Biochemist: The target is the putative catalytic core domain of a Mycoplasma MazG NTP pyrophosphohydrolase: MQNKIKQILESSNDKSQVLQAVEELAELSQALIKNVNRNKDNIDDITQEMADVFIMLEQLKLIYKIDDQELKKQMEFKVNR

The starting design is an 85-residue minibinder: MTLIERIEDLLERIRESDDPDDRLDFAFKLFVAVVRLVRENGVDDDAVEFGDRILDEMLGLLNDENREIMSAHVRTYRTVVARLQ

Here is the predicted structure of the unmutated complex.
């Protein structure tokens, strides 16, 4: 499993997208914390960062070859727990 | 302004700010700028080393609560970079 992930990530484009995902998650975190800590009405910023995260999640599914049906199954399990 | 110049500017803004919420905002921007620098340089060893020095200094400037928040992000970044190098 680790060797397979390493082989996929050694592509220059895939390395860039994984780090971009780290960036985008931090940007959403910042928007949320700004809302909570400063009582800032920044719903537009949160929406923008959520959109970036949704796009990034689709890209990660391709990079890690995550099956959509398995992901949906995990989501249904977590919602019903 | 270059990304390195932006990084140095953000670090100085953290030092100059008295408000912990402003310092956290600048810390997030600094973290993103460092990750972008490493990404744009193809995860080059020199870029990673520079970024790690900046991130260590950033963490040293924050109060305990803000440091805990940013440490989670820095730890994730470092784990990912270690796998990419």
């Amino acid at each position: 499993m680790q060797n397979k992930i390493k082989q996929i990530l050694e592509s220059s484009n895939d390395k860039s997208q994984v780090l971009q995902a780290v960036e985008e998650l931090a940007e959403l975190s910042q928007a949320l914390i700004k809302n909570v800590n400063r009582n800032k009405d920044n719903i537009d910023d949160i929406t923008q960062e959520m959109a970036d995260v949704f796009i990034m999640l689709e890209q990660l599914k391709l990079i890690y070859k995550i099956d959509d049906q398995e992901l949906k199954k995990q989501m249904e399990f977590k919602v019903n727990r | 302004m270059t990304l390195i110049e932006r990084i140095e500017d953000l670090l100085e803004r953290i030092r100059e700010s008295d408000d912990p919420d402003d310092r956290l905002d600048f810390a997030f921007k600094l973290f993103v700028a460092v990750v972008r620098l490493v990404r744009e340089n193809g995860v080059d060893d020199d870029a990673v080393e520079f970024g790690d020095r900046i991130l260590d200094e950033m963490l040293g400037l924050l109060n305990d609560e803000n440091r805990e928040i940013m440490s989670a992000h820095v730890r994730t970044y470092r784990t990912v970079v270690a796998r990419l190098q």

How does it sit?

Structural biologist: All the structures and binding outcomes here are computed, not measured. The binder lays its second helix along a helical stretch of the target. Binder F28, F31, V32 and V35 cover the surface from target L19 to I33. At one end, binder D22 and D25 form salt bridges with target R38; toward the other, binder R36 and R39 pair with target E23, and R36 also with E27. From helix 4, binder Y77 and L84 rest against target L19.

Biochemist: Call the best design so far the parent sequence. What does V to T at position 43 of the binder do?

Structural biologist: Computed binding stays about level, so the substitution is not kept. Valine and threonine are similar in shape, and either one only grazes target L19 from this loop.

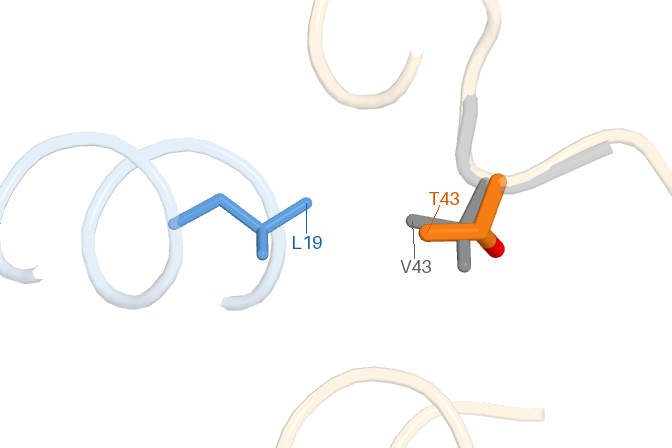
V to T at position 43 near target L19, with the old side chain gray, the new one orange and target residues blue. Each close-up shows one of several predicted models, with close polar atoms joined by dashes; the description keeps to bonds found in a majority of the models.

Biochemist: And L to S at position 24?

Structural biologist: The mutant is predicted to bind more weakly. The leucine, in helix 2, only brushes target I33 and N37. With serine there is no reliable pose, so the contacts cannot tell us why.

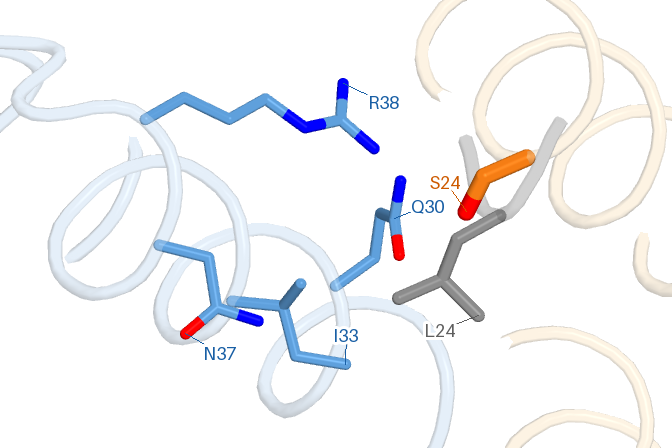
L to S at position 24, with target Q30, I33, N37 and R38.

Biochemist: What about L to K at position 84?

Structural biologist: Predicted affinity hardly moves. The leucine lies against target K15 and L19 and makes a backbone hydrogen bond with K15, while lysine holds no lasting contact. Binder V80 and V81 settle onto target L19, which may compensate.

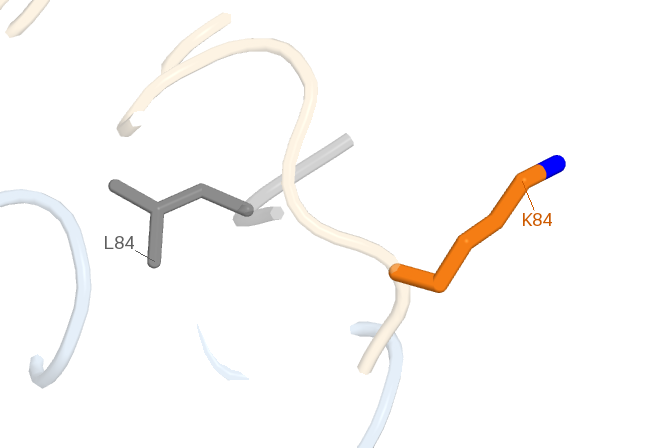
L to K at position 84, with the old binder overlaid on the new pose and no target residue near enough to draw.

Biochemist: How does K to D at position 29 fare?

Structural biologist: The modelled interaction gets stronger, and this becomes the parent sequence. Lysine scarcely reaches target Q30, whereas aspartate hydrogen-bonds to it. Binder D25 also gains a hydrogen bond to Q30 and switches its salt bridge from target R38 to K34. A carboxylate probably suits this region, with an amide to bond to and positive charges nearby.

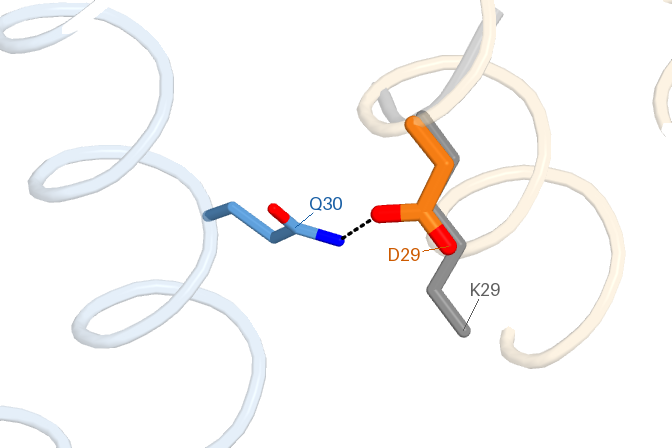
K to D at position 29, with target Q30.

Biochemist: Y to L at position 77?

Structural biologist: There is no real change in predicted affinity, so tyrosine stays. Its ring rests on target L19, while leucine only skims L19 and V22. The ring seems dispensable, though a new hydrogen bond from binder R39 to the backbone of target S16 may offset its loss.

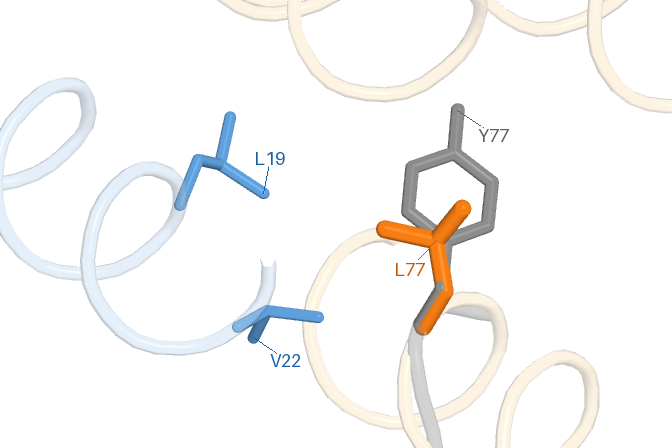
Y to L at position 77, with target L19 and V22.

Biochemist: What happens with R to H at position 36?

Structural biologist: The mutant is predicted to bind about as tightly as the parent sequence, which stands. Arginine bridges target E23 and E27, whereas histidine just brushes E23. Exposed salt bridges often give little net benefit because they compete with water, and that may apply here.

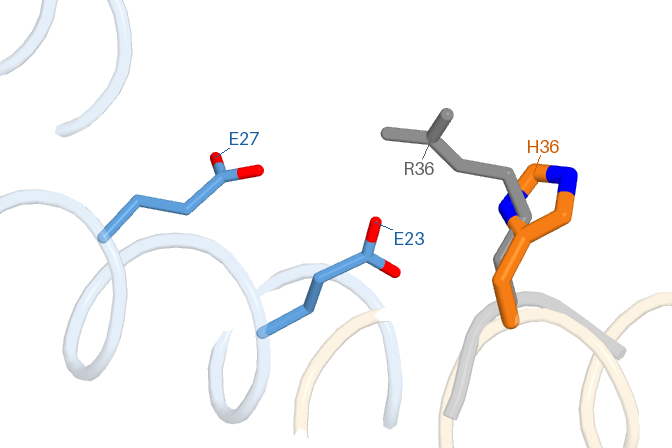
R to H at position 36, with target E23 and E27.

Biochemist: And L to E at position 24?

Structural biologist: Computed binding goes up, and the glutamate is carried forward. In place of leucine's glancing contacts, it hydrogen-bonds to target Q30 and forms a salt bridge with R38. Binder D21 and D25 also pair with R38, while D22 lets go and D25 loses its bonds to Q30. Since serine does poorly here, the gain probably comes from charge and reach more than polarity alone.

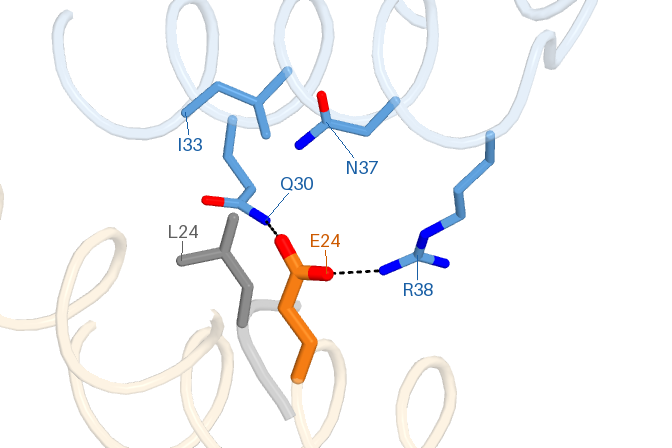
L to E at position 24, with target Q30, I33, N37 and R38.

Biochemist: What about D to W at position 21, R to T at position 39 and V to W at position 80, together?

Structural biologist: Predicted affinity decreases. W21 still lies against target R38 but cannot form the salt bridge. T39 touches target S16 and L19, yet lacks arginine's hydrogen bonds to S16 and Q20 and its salt bridge with E23. W80 reaches target V18 as well as V22, while binder Y77 and V81 leave L19. The lost polar contacts are plausible causes, but no substitution can be singled out.

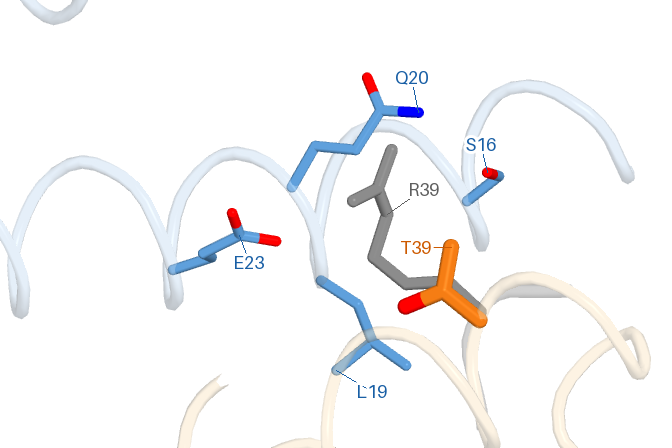
R to T at position 39, with target S16, L19, Q20 and E23.

Biochemist: L to F at position 84?

Structural biologist: That is predicted to weaken binding. Phenylalanine keeps leucine's contacts with target K15, V18 and L19 and adds L9, so the contacts don't explain the result. Touching more of the target is not necessarily an advantage.

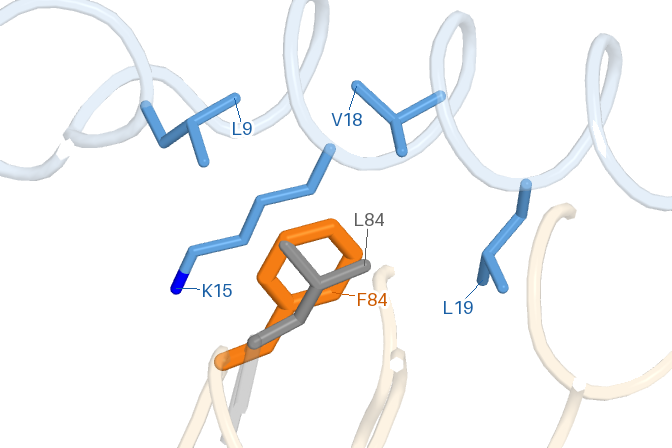
L to F at position 84, with target L9, K15, V18 and L19.

Biochemist: Now R to K at position 23, A to T at position 33 and V to I at position 43?

Structural biologist: This mutant is predicted to bind more tightly, and all three substitutions enter the parent sequence. Positions 23 and 33 make no lasting target contact before or after. V43 now sits against target K15, and the larger isoleucine reaches L19 too. Binder V35 also meets L19, as V81 and L84 withdraw from it. Better hydrophobic cover from the loop is a reasonable guess, but the credit belongs to the set.

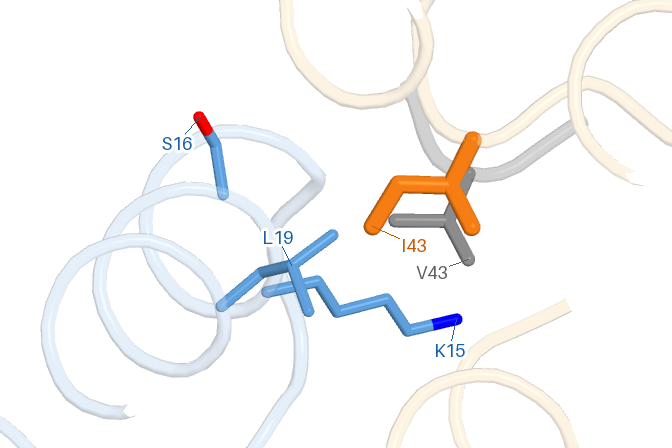
V to I at position 43, with target K15, S16 and L19.

Biochemist: What does R to S at position 36 do?

Structural biologist: Computed binding is essentially unchanged, and arginine stays. Serine gives up the salt bridges to target E23 and E27, and binder R39 loses its own to E23. Taken with the histidine mutant, this suggests those charge pairs contribute little.

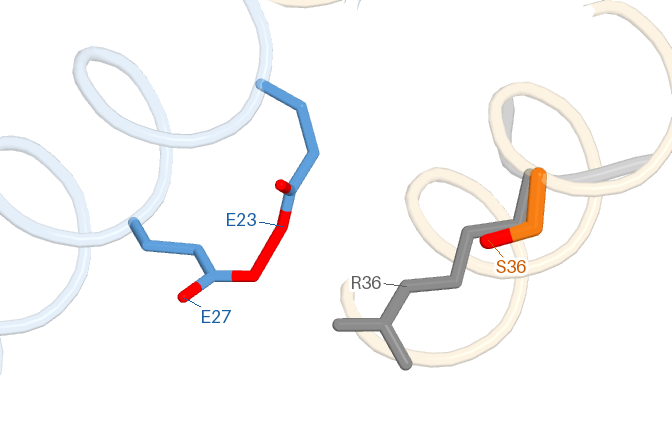
R to S at position 36, with target E23 and E27.

Biochemist: I to V at position 14?

Structural biologist: The modelled interaction is much the same, so the parent sequence stands. This position is in helix 1, and neither side chain engages the target steadily.

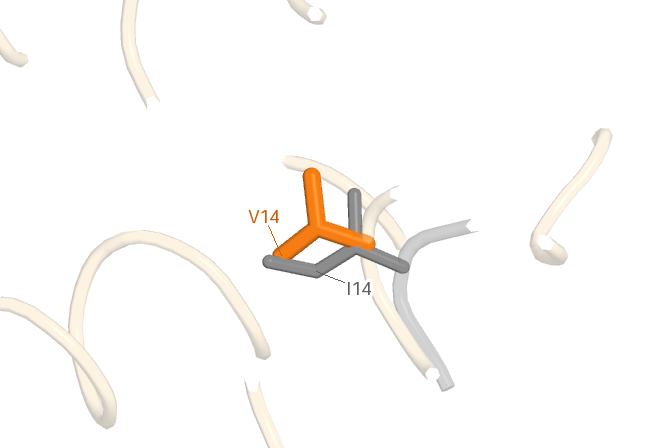
I to V at position 14, with no target residue near enough to draw.

Biochemist: And F to L at position 28?

Structural biologist: Predicted affinity decreases sharply. The ring spreads over target A26, E27 and Q30, while leucine covers only A26 and Q30. Binder E24 and H73 lose their hydrogen bonds to Q30, although D25 gains one while losing its salt bridge with K34. The broad, flat ring probably both fills this surface and positions its polar neighbours.

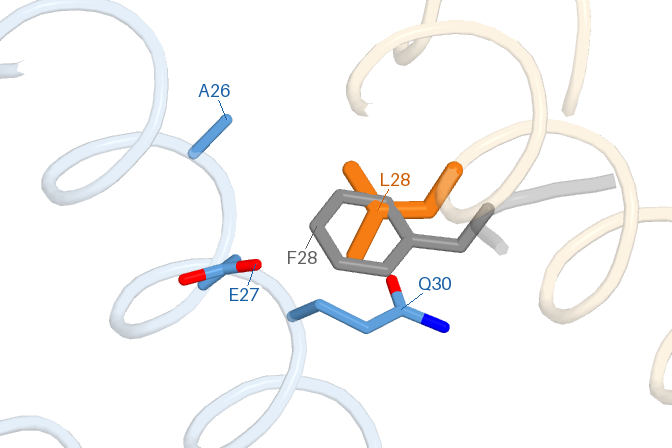
F to L at position 28, with target A26, E27 and Q30.

Biochemist: How about V to S at position 80?

Structural biologist: The modelled interaction gets much weaker. Valine sits against target V22 from helix 4, whereas serine hardly reaches V22 or L19, and binder R39 loses its hydrogen bonds to target S16. A small polar group probably leaves this hydrophobic patch poorly covered.

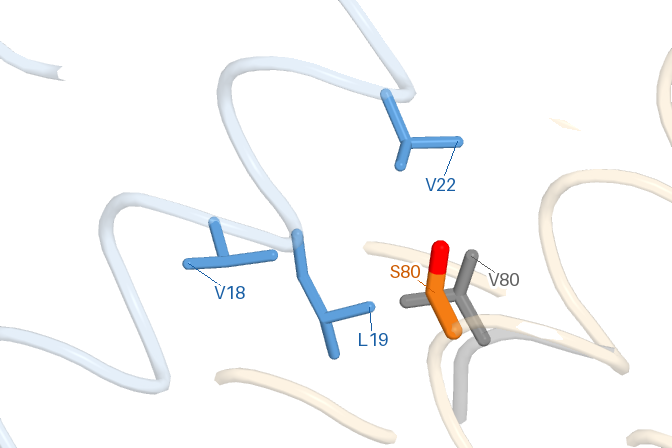
V to S at position 80, with target V18, L19 and V22.

Biochemist: What about D to E at position 21, E to D at position 24 and V to I at position 32?

Structural biologist: Computed binding goes down. E21 still touches target R38 but lacks aspartate's salt bridge and backbone hydrogen bond. D24 keeps the bonds to target Q30 and R38, and I32 adds target E27 to valine's contact with E23. The visible loss is at position 21, hinting that length matters as well as charge, though this mutant doesn't isolate it.

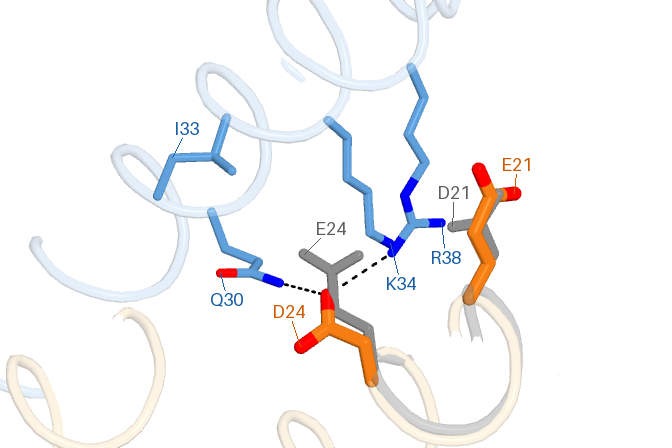
E to D at position 24 and D to E at position 21, with target Q30, I33, K34 and R38.

Biochemist: And D to A at position 21, D to E at position 25 and I to L at position 69?

Structural biologist: The mutant is predicted to bind far more weakly. A21 all but leaves target R38. E25 keeps the salt bridge to R38 but loses the one to K34, and L69 slips away from target I33, where isoleucine sits snugly. Binder E24 shifts from target Q30 and R38 toward I33 and N37, while D22 picks up R38. The rearranged acidic cluster may be responsible, but the three effects can't be separated.

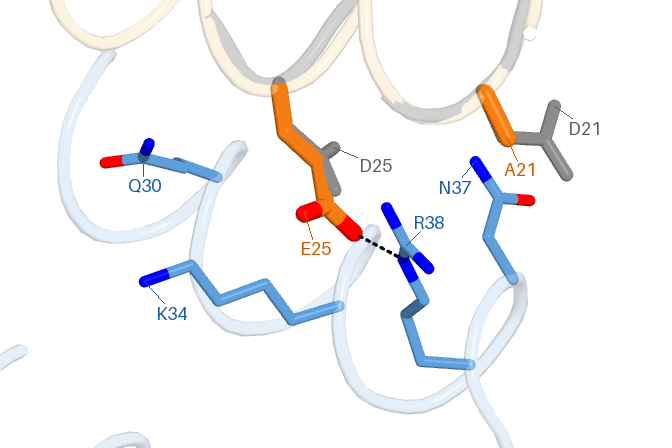
D to E at position 25 and D to A at position 21, with target Q30, K34, N37 and R38 and the old binder overlaid on the new pose.

Biochemist: V to P at position 35?

Structural biologist: It is predicted to weaken binding. Proline keeps valine's contact with target L19 and adds E23, but it cannot donate the backbone hydrogen bond a helix needs. Distortion of helix 2 could explain why binder R39 loses its hydrogen bonds to target S16, and D25 its salt bridge with K34.

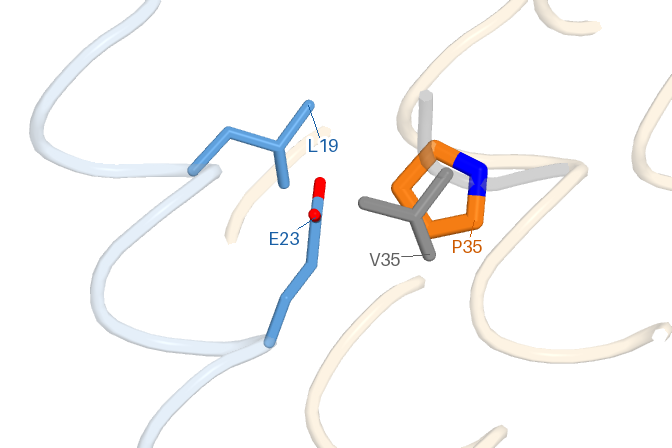
V to P at position 35, with target L19 and E23.

Biochemist: What of E to L at position 24, I to L at position 43 and A to P at position 82?

Structural biologist: The modelled interaction gets weaker. L24 trades the bonds to target Q30 and R38 for faint contact with I33 and N37, and binder D21 and D25 lose their salt bridges to R38 as D22 gains one. L43 keeps target L19 but drops K15. Position 82 stays off the target, though proline could disturb helix 4. The result fits the earlier benefit of E24, but all three may contribute.

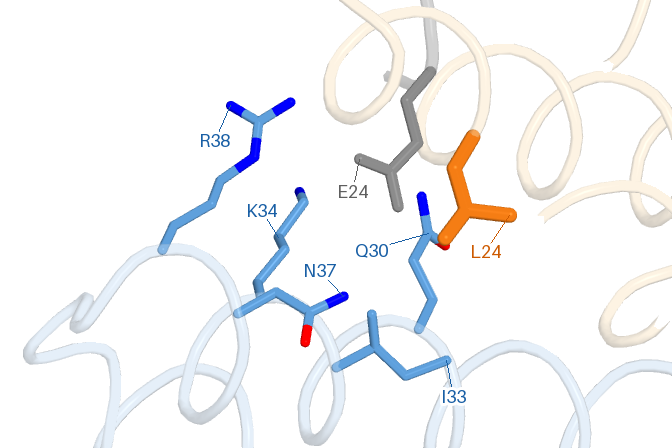
E to L at position 24, with target Q30, I33, K34, N37 and R38.

Biochemist: And V to F at position 38 of the binder?

Structural biologist: Computed binding falls steeply. Either side chain only grazes target L19, but with phenylalanine, binder R39 loses its hydrogen bonds to target S16 and I43 leaves K15. The bulky ring may crowd the binder's own structure and displace these neighbours.

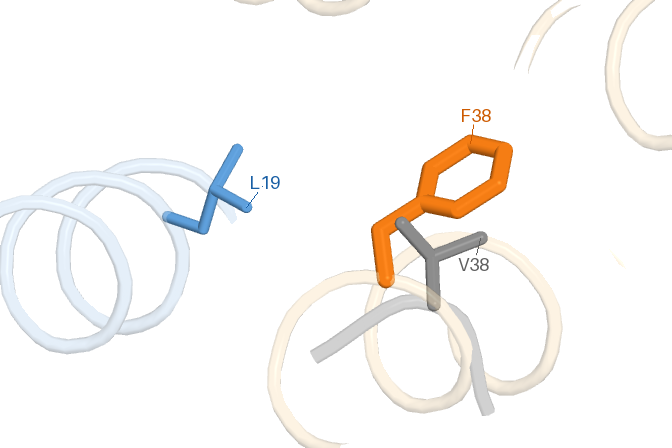
V to F at position 38, with target L19.

Biochemist: So which design comes out best?

Structural biologist: The one carrying K23, E24, D29, T33 and I43, which is predicted to bind far more tightly than the start, with a confidently modelled interface: MTLIERIEDLLERIRESDDPDDKEDFAFDLFVTVVRLVRENGIDDDAVEFGDRILDEMLGLLNDENREIMSAHVRTYRTVVARLQ

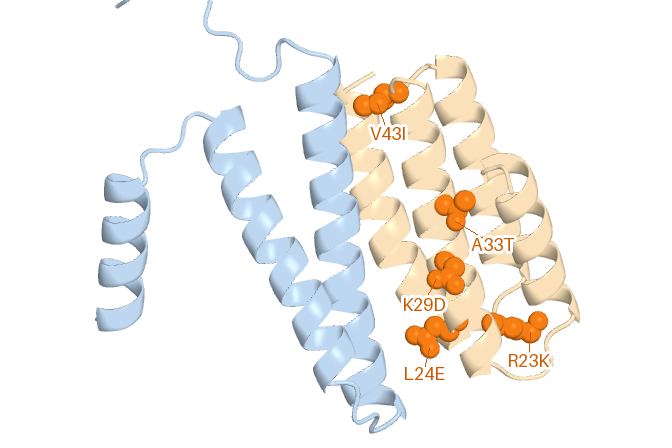
The final complex, with the target pale blue, the binder pale orange and side chains that differ from the start as orange spheres.

Biochemist: What does this target want from a binder?

Structural biologist: The predictions favor acidic side chains facing target Q30, K34 and R38. Binder E24 and D29 each help as single substitutions, although D29 makes no steady contact in the final model. D21 and D25 complete the cluster, and mutants that replace them are predicted to bind more weakly, always with other changes present.

In the middle, the predictions favor an aromatic ring at binder position 28, over target A26, E27 and Q30. At the other end they favor moderately sized hydrophobic residues: binder V80 on target V22, V35 on L19 and probably I43 on K15 and L19. Binder R39's hydrogen bonds to target S16 vanish in several mutants with lower computed binding, so they look worth preserving.

Binder positions 14, 36 and 77 tolerate the substitutions tried. The predictions argue against serine at 24 or 80, leucine at 28, proline at 35, and phenylalanine at 38 or 84.